The binder, a nanobody, covered a mostly helical face of a YdhG-like domain-containing protein from Lactobacillales, where acidic side chains lay among aromatic and aliphatic ones. All structures and effects on binding described here were computed, not measured.

Target: MNTFTEFISAIEDPKHRARVEEVLTWVSETFPQLKTRIAWNQPMFTDHGTFIVGFSISKKHMAFTPEEAGISHFEDDLKAAKIDHTKGIVRMPWDQPFNYELLKQMIEFNIQDKAKIDKFWRPVKRT

Starting nanobody: EVQLVESGGGLVQAGESLRLSCAASGSLEAYVTVGWYRQPPGKQREGVAAILNSGTINYAESVKGRFAISKANAKNTVYLQMNSLRPEDTAVYYCKVAKLLQSYWGQGTQVTVSS

The two are predicted to dock like this:
């Protein structure tokens, strides 16, 4: 699959499909400088060639990743708000309202933090 | 493909209210977001308020509690009620509708708030 429209069209559940279209449209509208691409069959947004945020779905949730650094930066906020997450993704259950404020903050963080990164991914940091 | 025409702008004094309207030439239900943006003099265009098709409403922090967005789908019209206006609200206000990778803008309406 090569476009966001193809990704959305492949979603069988109409309510999940509508939410995904809403969230991806919202990112485009809120951050018009970001460019879209599909990688690993997932919709992604980039800035000057660097990865900012990517999205995926499962049976129970929509998920997004701001890379591990984005999750670790917001770790205390995620825990305080009891937001389901792993080291690499934030999970947004379909049966709950989507947390646009969190998504906005994570995208804003990555745009600023990665302003001078030319590679697609951040280097893995161990210290 | 859709045309948007804003109205209701003008010159007002600080503390007064205005109601902006945006008439669309087609159904607002065809779009995922419907919203208002503004461009203050000498500044970049910024988001003010938006309604998502889920019913979620987003406001810029600077207008929360003072502005209210609404829409009337039967009239293909979106509104912005602007209360307690301040001189910093002076801008050209634009209506916008969007769906994935497609968006359409109105021509804009001037709002000027004098102190």
């Amino acid at each position: 699959m090569n476009t966001f429209t193809e990704f959305i069209s492949a979603i069988e559940d109409p309510k999940h499909r509508a939410r995904v279209e809403e969230v991806l449209t919202w990112v485009s509208e809120t951050f018009p400088q970001l460019k879209t691409r599909i990688a690993w069959n997932q919709p992604m947004f980039t800035d000057h060639g660097t990865f900012i945020v990517g999205f995926s779905i499962s049976k129970k949730h929509m998920a997004f990743t701001p890379e591990e650094a984005g999750i670790s930066h917001f770790e205390d906020d995620l825990k305080a708000a009891k937001i389901d997450h792993t080291k690499g993704i934030v999970r947004m259950p379909w049966d709950q309202p989507f947390n646009y404020e969190l998504l906005k903050q994570m995208i804003e963080f990555n745009i600023q933090d990665k302003a001078k990164i030319d590679k697609f991914w951040r280097p893995v940091k161990r210290t | 493909e859709v045309q948007l025409v804003e109205s209701g702008g003008g010159l007002v004094q600080a503390g007064e209210s205005l109601r902006l309207s945006c008439a669309a030439s087609g159904s607002l239900e065809a779009y995922v977001t419907v919203g208002w943006y503004r461009q203050p003099p000498g500044k970049q265009r910024e988001g003010v308020a938006a309604i998502l098709n889920s019913g979620t409403i987003n406001y810029a922090e600077s207008v929360k509690g003072r502005f209210a967005i609404s829409k009337a789908n039967a009239k293909n019209t979106v509104y912005l009620q602007m209360n307690s206006l301040r001189p910093e609200d002076t801008a050209v206000y634009y209506c916008k509708v969007a769906k994935l990778l497609q968006s359409y803008w109105g021509q804009g309406t001037q709002v000027t708030v004098s102190s």

Numbering runs sequentially along each chain, rather than by an antibody scheme. At the start, the binder's Val32 in CDR1 rested on the target's Glu21, Glu22 and Thr25, while CDR2 covered Glu22, Trp26 and Tyr100. Framework Tyr37 and CDR3 met the target's Glu29, and CDR3 also reached Phe4 and Leu24.

## Variant 1: L100T

L100T was predicted to hurt binding. The binder's Leu100 had packed against the target's Phe4 and Leu24, and with threonine no reliable pose emerged. A shorter, more polar side chain probably covered this hydrophobic patch poorly.

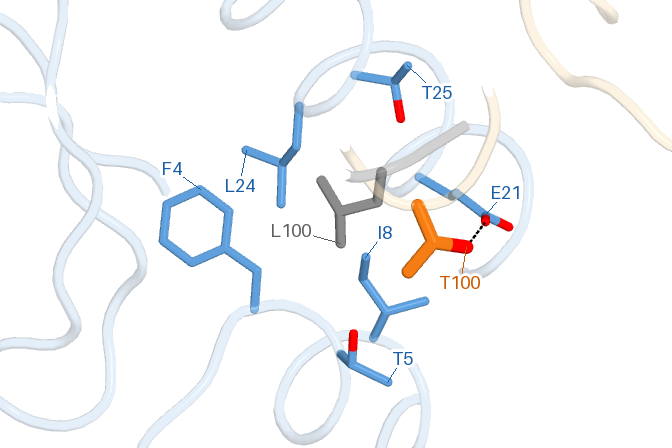
L100T near the target's Phe4 and Leu24, with the old side chain gray, the new one orange and target residues blue. Each close-up shows one of several predicted models, with close polar atoms joined by dashes; some don't hold up in repeat predictions, and the text doesn't count them.

## Variant 2: S54V+L100I

Next to the starting design, S54V+L100I bound worse in the model and could not be placed with confidence. Valine removed the hydroxyl by which the binder's Ser54 hydrogen-bonded to the target's Glu22, while isoleucine reshaped the side chain facing Phe4 and Leu24. Either could have been responsible.

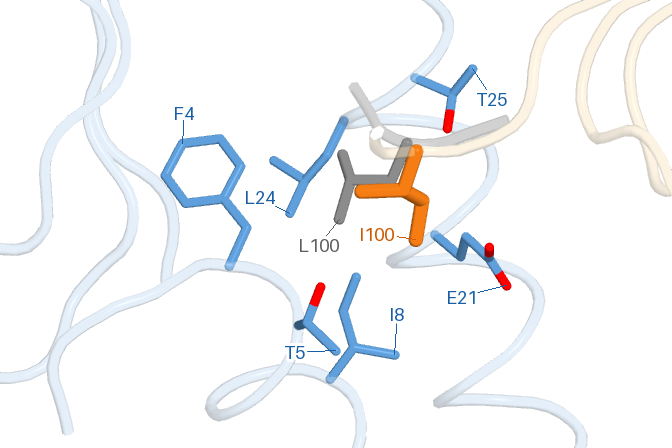
L100I near the target's Phe4 and Leu24, with the variant laid onto the earlier design's pose.

## Variant 3: S54T+K99N

With S54T+K99N, the binder underperformed the starting design in the predictions, and its placement was uncertain. Threonine kept a hydroxyl but added a methyl group where Ser54 had met the target's Glu22. Asparagine removed the positive charge of Lys99, which had only grazed the target's Glu21 and Thr25.

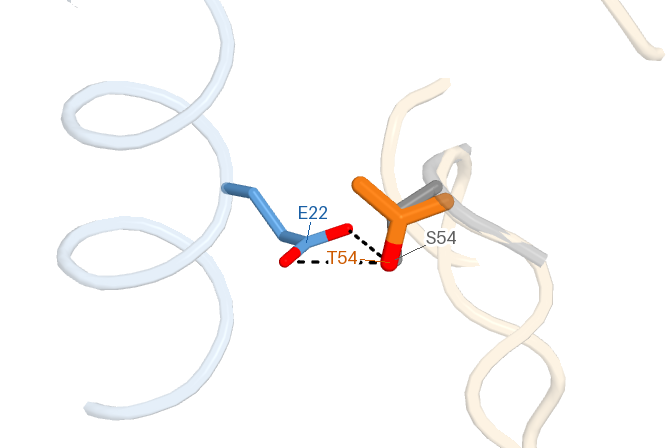
S54T beside the target's Glu22.

## Variant 4: T56M+L100I

T56M+L100I weakened predicted binding, again without a dependable pose. Methionine put a long, flexible chain where Thr56 had rested on the target's Tyr100. Both variants containing L100I had lost ground, but neither isolated it.

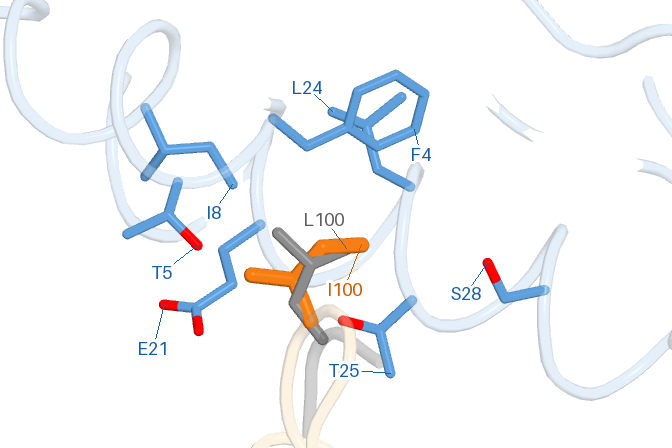
L100I with the target's Phe4, Leu24 and neighboring residues.

## Variant 5: L100Y

Compared with the starting design, L100Y was expected to bind worse. No convincing pose replaced the one in which leucine had met the target's Phe4 and Leu24. As threonine had also fared poorly, the site seemed to prefer a nonpolar side chain of intermediate size.

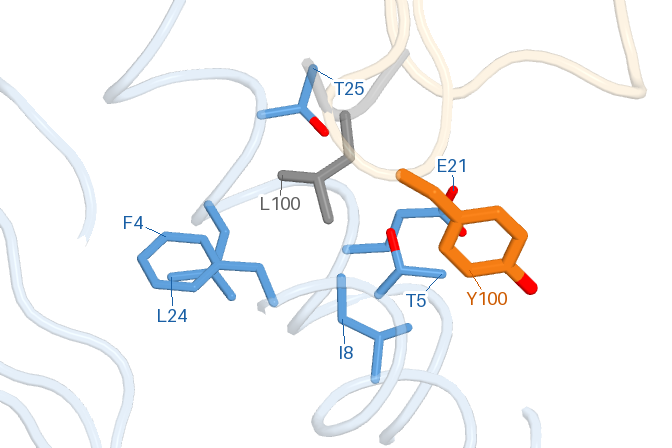
L100Y near the target's Phe4, Ile8 and Leu24.

## Variant 6: V32P

With V32P, the binder far outperformed the starting design in predicted binding, and the mutation was carried forward. Proline touched the same target residues as valine: Glu21, Glu22 and Thr25. Elsewhere, the binder's Thr33 gained packing against Glu29, and Lys99 settled against Glu21 in a salt bridge. Leu100 left Phe4 and Leu24, now lying against Ile8 and Glu21 with its backbone hydrogen-bonded to Thr25. Proline restricts the backbone, so it may have held CDR1 in a shape that seated the neighboring residues better.

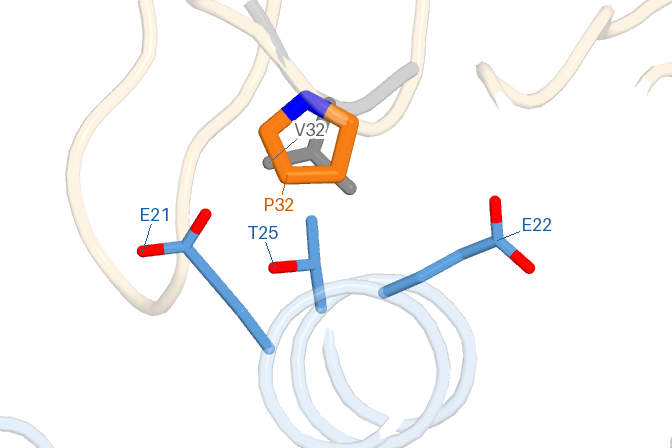
V32P beside the target's Glu21, Glu22 and Thr25.

## Variant 7: T56E+L100F

T56E+L100F greatly hurt predicted binding. Glu56 still lay against the target's Tyr100, but brought a negative charge to an already acidic surface. Phe100 kept the backbone hydrogen bond to Thr25 while trading Ile8 and Glu21 for Phe4 and Leu24. Charge repulsion, the shifted packing or both could explain the loss.

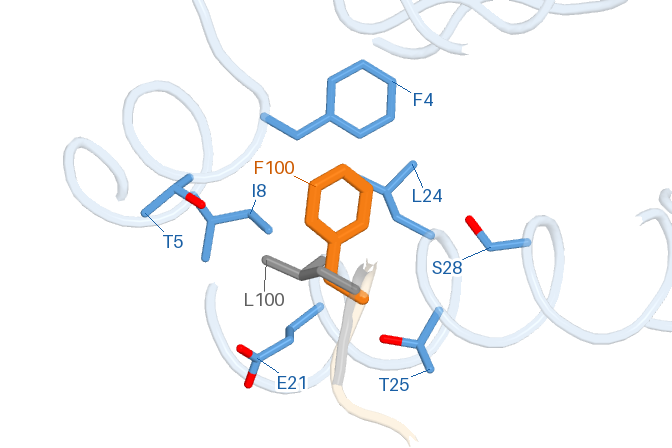
L100F with the target's Phe4, Ile8, Glu21, Leu24 and Thr25.

## Variant 8: T56I+L101G

Against the best design so far, T56I+L101G bound worse in the model. Isoleucine preserved the contact with the target's Tyr100, while glycine gave up Leu101's faint touch on Ser28 and Thr36. The binder's Lys99 and Leu100 both left Glu21, and Leu100 returned to Phe4 and Leu24, perhaps because glycine loosened CDR3.

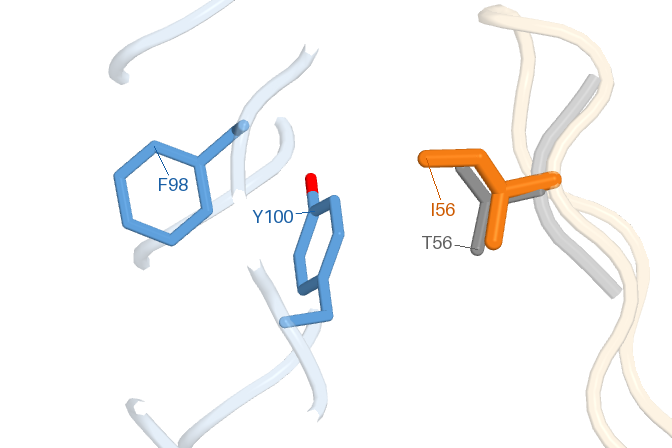
T56I near the target's Phe98 and Tyr100.

## Variant 9: S54G+A98G

The S54G+A98G binder fell short of the best design so far in the predictions. Gly54 retained the backbone hydrogen bond to the target's Glu22 but lacked serine's side-chain bond. Gly98 only brushed Thr25 and Glu29, whereas alanine had packed against Glu29. The binder's Tyr37 also lost its hydrogen bond to Glu29, and Thr33's new packing against Thr25 and bond to Glu29 apparently did not compensate.

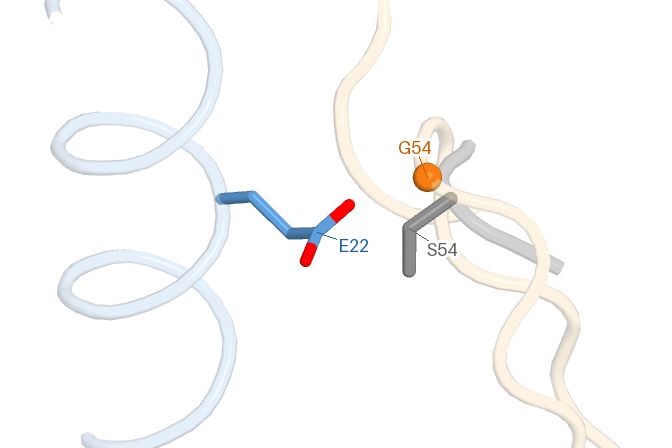
S54G beside the target's Glu22.

## Variant 10: K96V+A98G

K96V+A98G sharply reduced predicted binding and left the pose unresolved. Both mutations took something from the target's Glu29: the salt bridge with Lys96 and the packing by Ala98. This suggested that the glutamate was an important anchor.

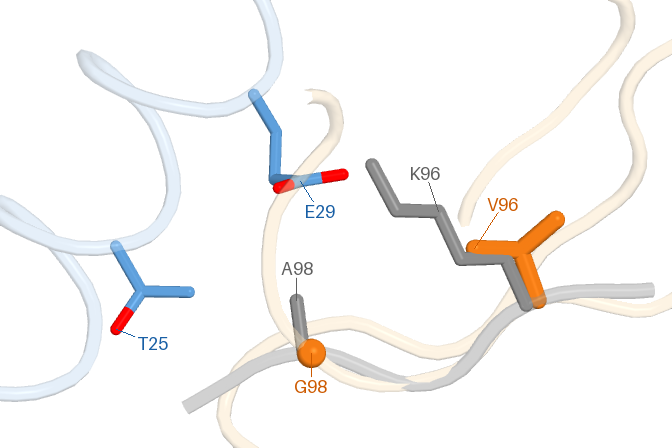
K96V+A98G near the target's Thr25 and Glu29, with the variant laid onto the earlier design's pose.

## Variant 11: T33L+N58Q

Next to the best design so far, T33L+N58Q was predicted to bind better, and both mutations were kept. Leu33 preserved threonine's contact with the target's Glu29 and also reached Trp26. Gln58 retained asparagine's hydrogen bond to Trp26 and added packing against it. The longer side chains probably helped by burying more of the tryptophan, though their shares could not be separated.

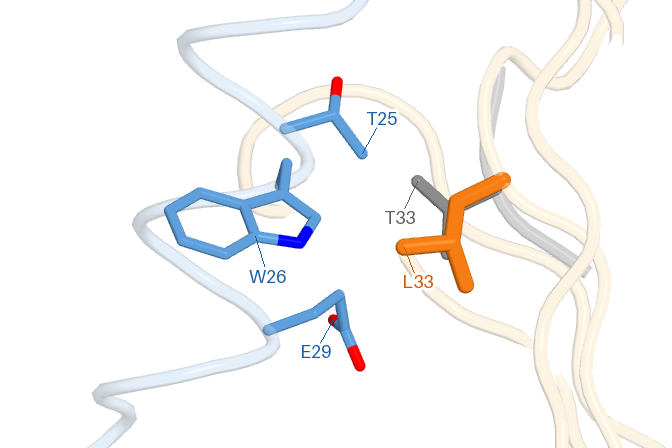
T33L beside the target's Thr25, Trp26 and Glu29.

## Variant 12: L33I+T56W

With L33I+T56W, the binder outperformed the best design so far in the model, and the pair was carried forward. Ile33 added the target's Thr25 to its contacts with Trp26 and Glu29. Thr56 had by then only skimmed Tyr100, whereas the broad ring of Trp56 lay against both Trp26 and Tyr100. The added packing seemingly outweighed the loss of Gln58's packing against Trp26 and Lys99's salt bridge to Glu21.

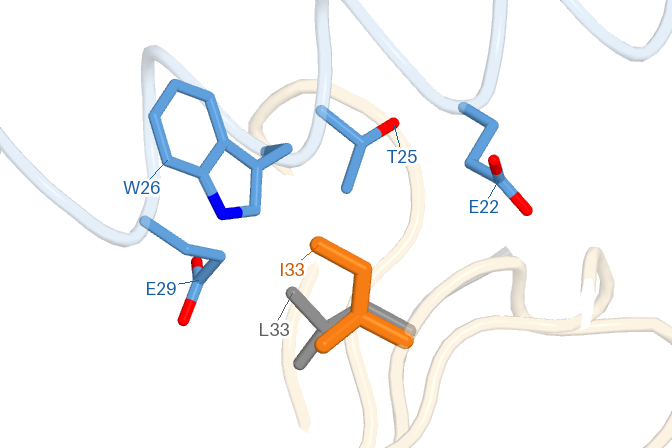
L33I among the target's Glu22, Thr25, Trp26 and Glu29.

## Variant 13: S54N

S54N hurt predicted binding severely. Asparagine packed against the target's Glu22 and hydrogen-bonded to it, but the backbone bonds from binder positions 53 and 54 disappeared. A new bond from Gln58 to the target's Thr30 did not offset this. Serine seemed small enough to let the loop approach Glu22 closely while still offering a hydroxyl.

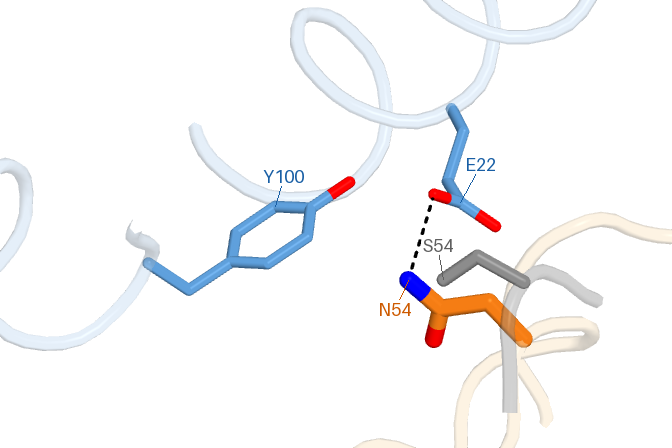
S54N near the target's Glu22 and Tyr100.

## Variant 14: K96T

Relative to the best design so far, K96T was expected to bind worse. Short and uncharged, threonine could not replace lysine's salt bridge to the target's Glu29 and made no lasting contact. This single mutation supported the value of a positive charge here.

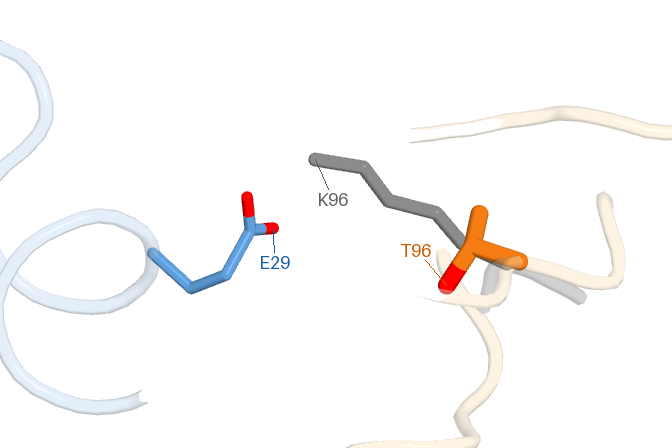
K96T near the target's Glu29.

## Variant 15: W56I+K99E

The W56I+K99E binder fell far below the best design so far in the predictions, with no trustworthy pose. Isoleucine removed the ring that had covered the target's Trp26 and Tyr100. Glutamate reversed the charge of a residue that had rested on Glu21, plausibly adding repulsion to the lost packing.

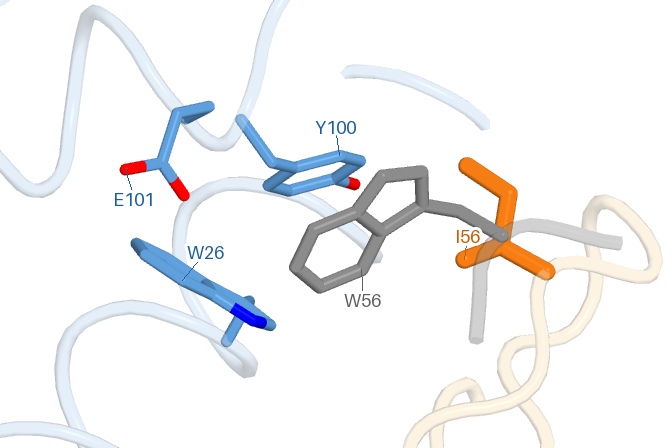
W56I near the target's Trp26, Tyr100 and Glu101.

## Variant 16: L52F+S103L

L52F+S103L did great harm to predicted binding. Phe52 met the same target residues as leucine (Glu22, Trp26 and Tyr100), and Leu103, like serine, hardly reached Glu29. However, the binder's Ile33 lost contact with Glu29 and Trp56 with Trp26, suggesting that the bulkier phenylalanine may have displaced its neighbors.

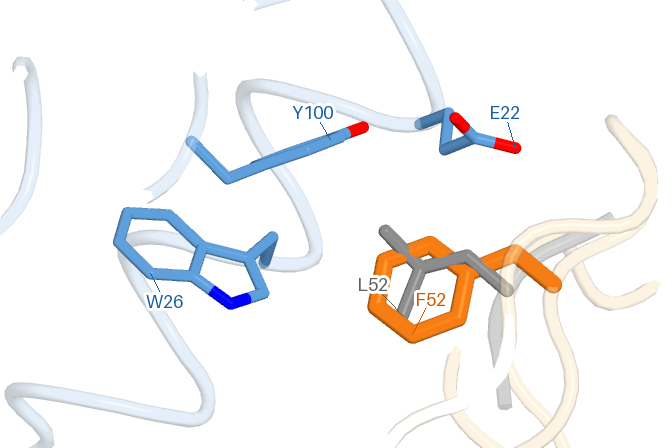
L52F among the target's Glu22, Trp26 and Tyr100.

## Variant 17: N53W+L100Q

Beside the best design so far, N53W+L100Q bound far worse in the model, and the pose shifted. Asn53's backbone had hydrogen-bonded to the target's Glu22, but Trp53 instead lay against the target's Gln42, Gly54 and Thr65. Polar Gln100 kept none of leucine's contacts with Ile8, Glu21 and Thr25, and Lys99 also left Glu21. Either mutation could have prompted the move.

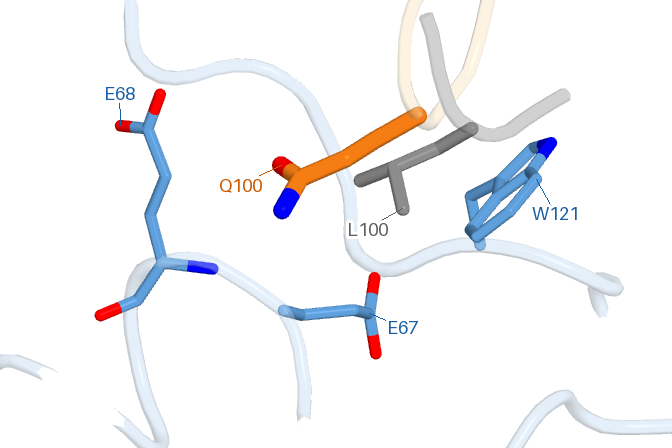
L100Q with the target's Glu67, Glu68 and Trp121, the old binder laid onto the new pose.

## Variant 18: L101I

With L101I, predicted binding was about the same as for the best design so far, and the mutation was not kept. Leucine had only brushed the target's Ser28 and Thr36, and isoleucine made no consistent contact, so little was at stake.

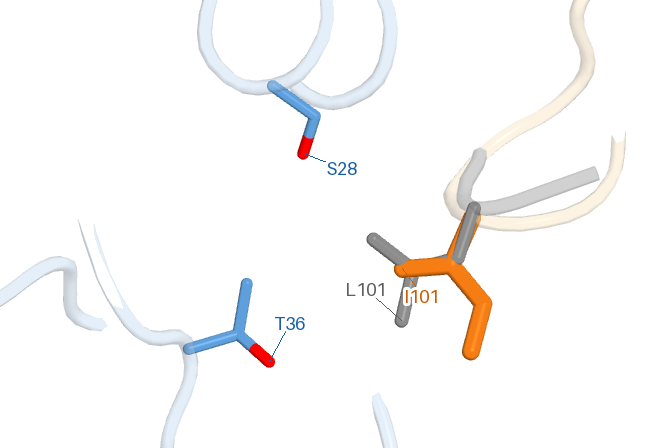
L101I near the target's Ser28 and Thr36.

## The final design and what the target wants

The best design overall was variant 12, which differed from the start by V32P+T33I+T56W+N58Q. It had a confidently modelled interface and far better predicted binding than the starting nanobody.

Final nanobody: EVQLVESGGGLVQAGESLRLSCAASGSLEAYPIVGWYRQPPGKQREGVAAILNSGWIQYAESVKGRFAISKANAKNTVYLQMNSLRPEDTAVYYCKVAKLLQSYWGQGTQVTVSS

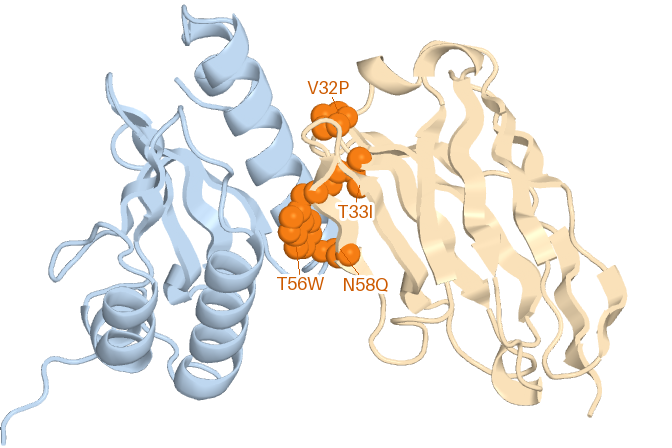
The whole final complex, with the target pale blue, the binder pale orange and the side chains that differ from the start as orange spheres.

The predictions favored proline at binder position 32, against the target's Glu21 and Glu22, and close packing around the target's Trp26 and Tyr100. That packing came from aliphatic Ile33 and Leu52 and aromatic Trp56, with Gln58 supplying a hydrogen bond. The gains at positions 33, 56 and 58 arose only from paired mutations.

They also favored a partner for each of the helix's contacted glutamates. Glu22 took hydrogen bonds from the backbone of binder residues 53 and 54 and from the small Ser54 side chain. Glu29 took a salt bridge from Lys96, a hydrogen bond from Tyr37 and packing from Ala98. Glu21 was covered by Lys99 and Leu100, the latter also reaching Ile8.

The predictions argued against replacing Ser54, Lys96 or Leu100. On the less direct evidence of paired mutations, they also disfavored new negative charges at binder positions 56 and 99, glycines in CDR3, and larger aromatic side chains at positions 52 and 53.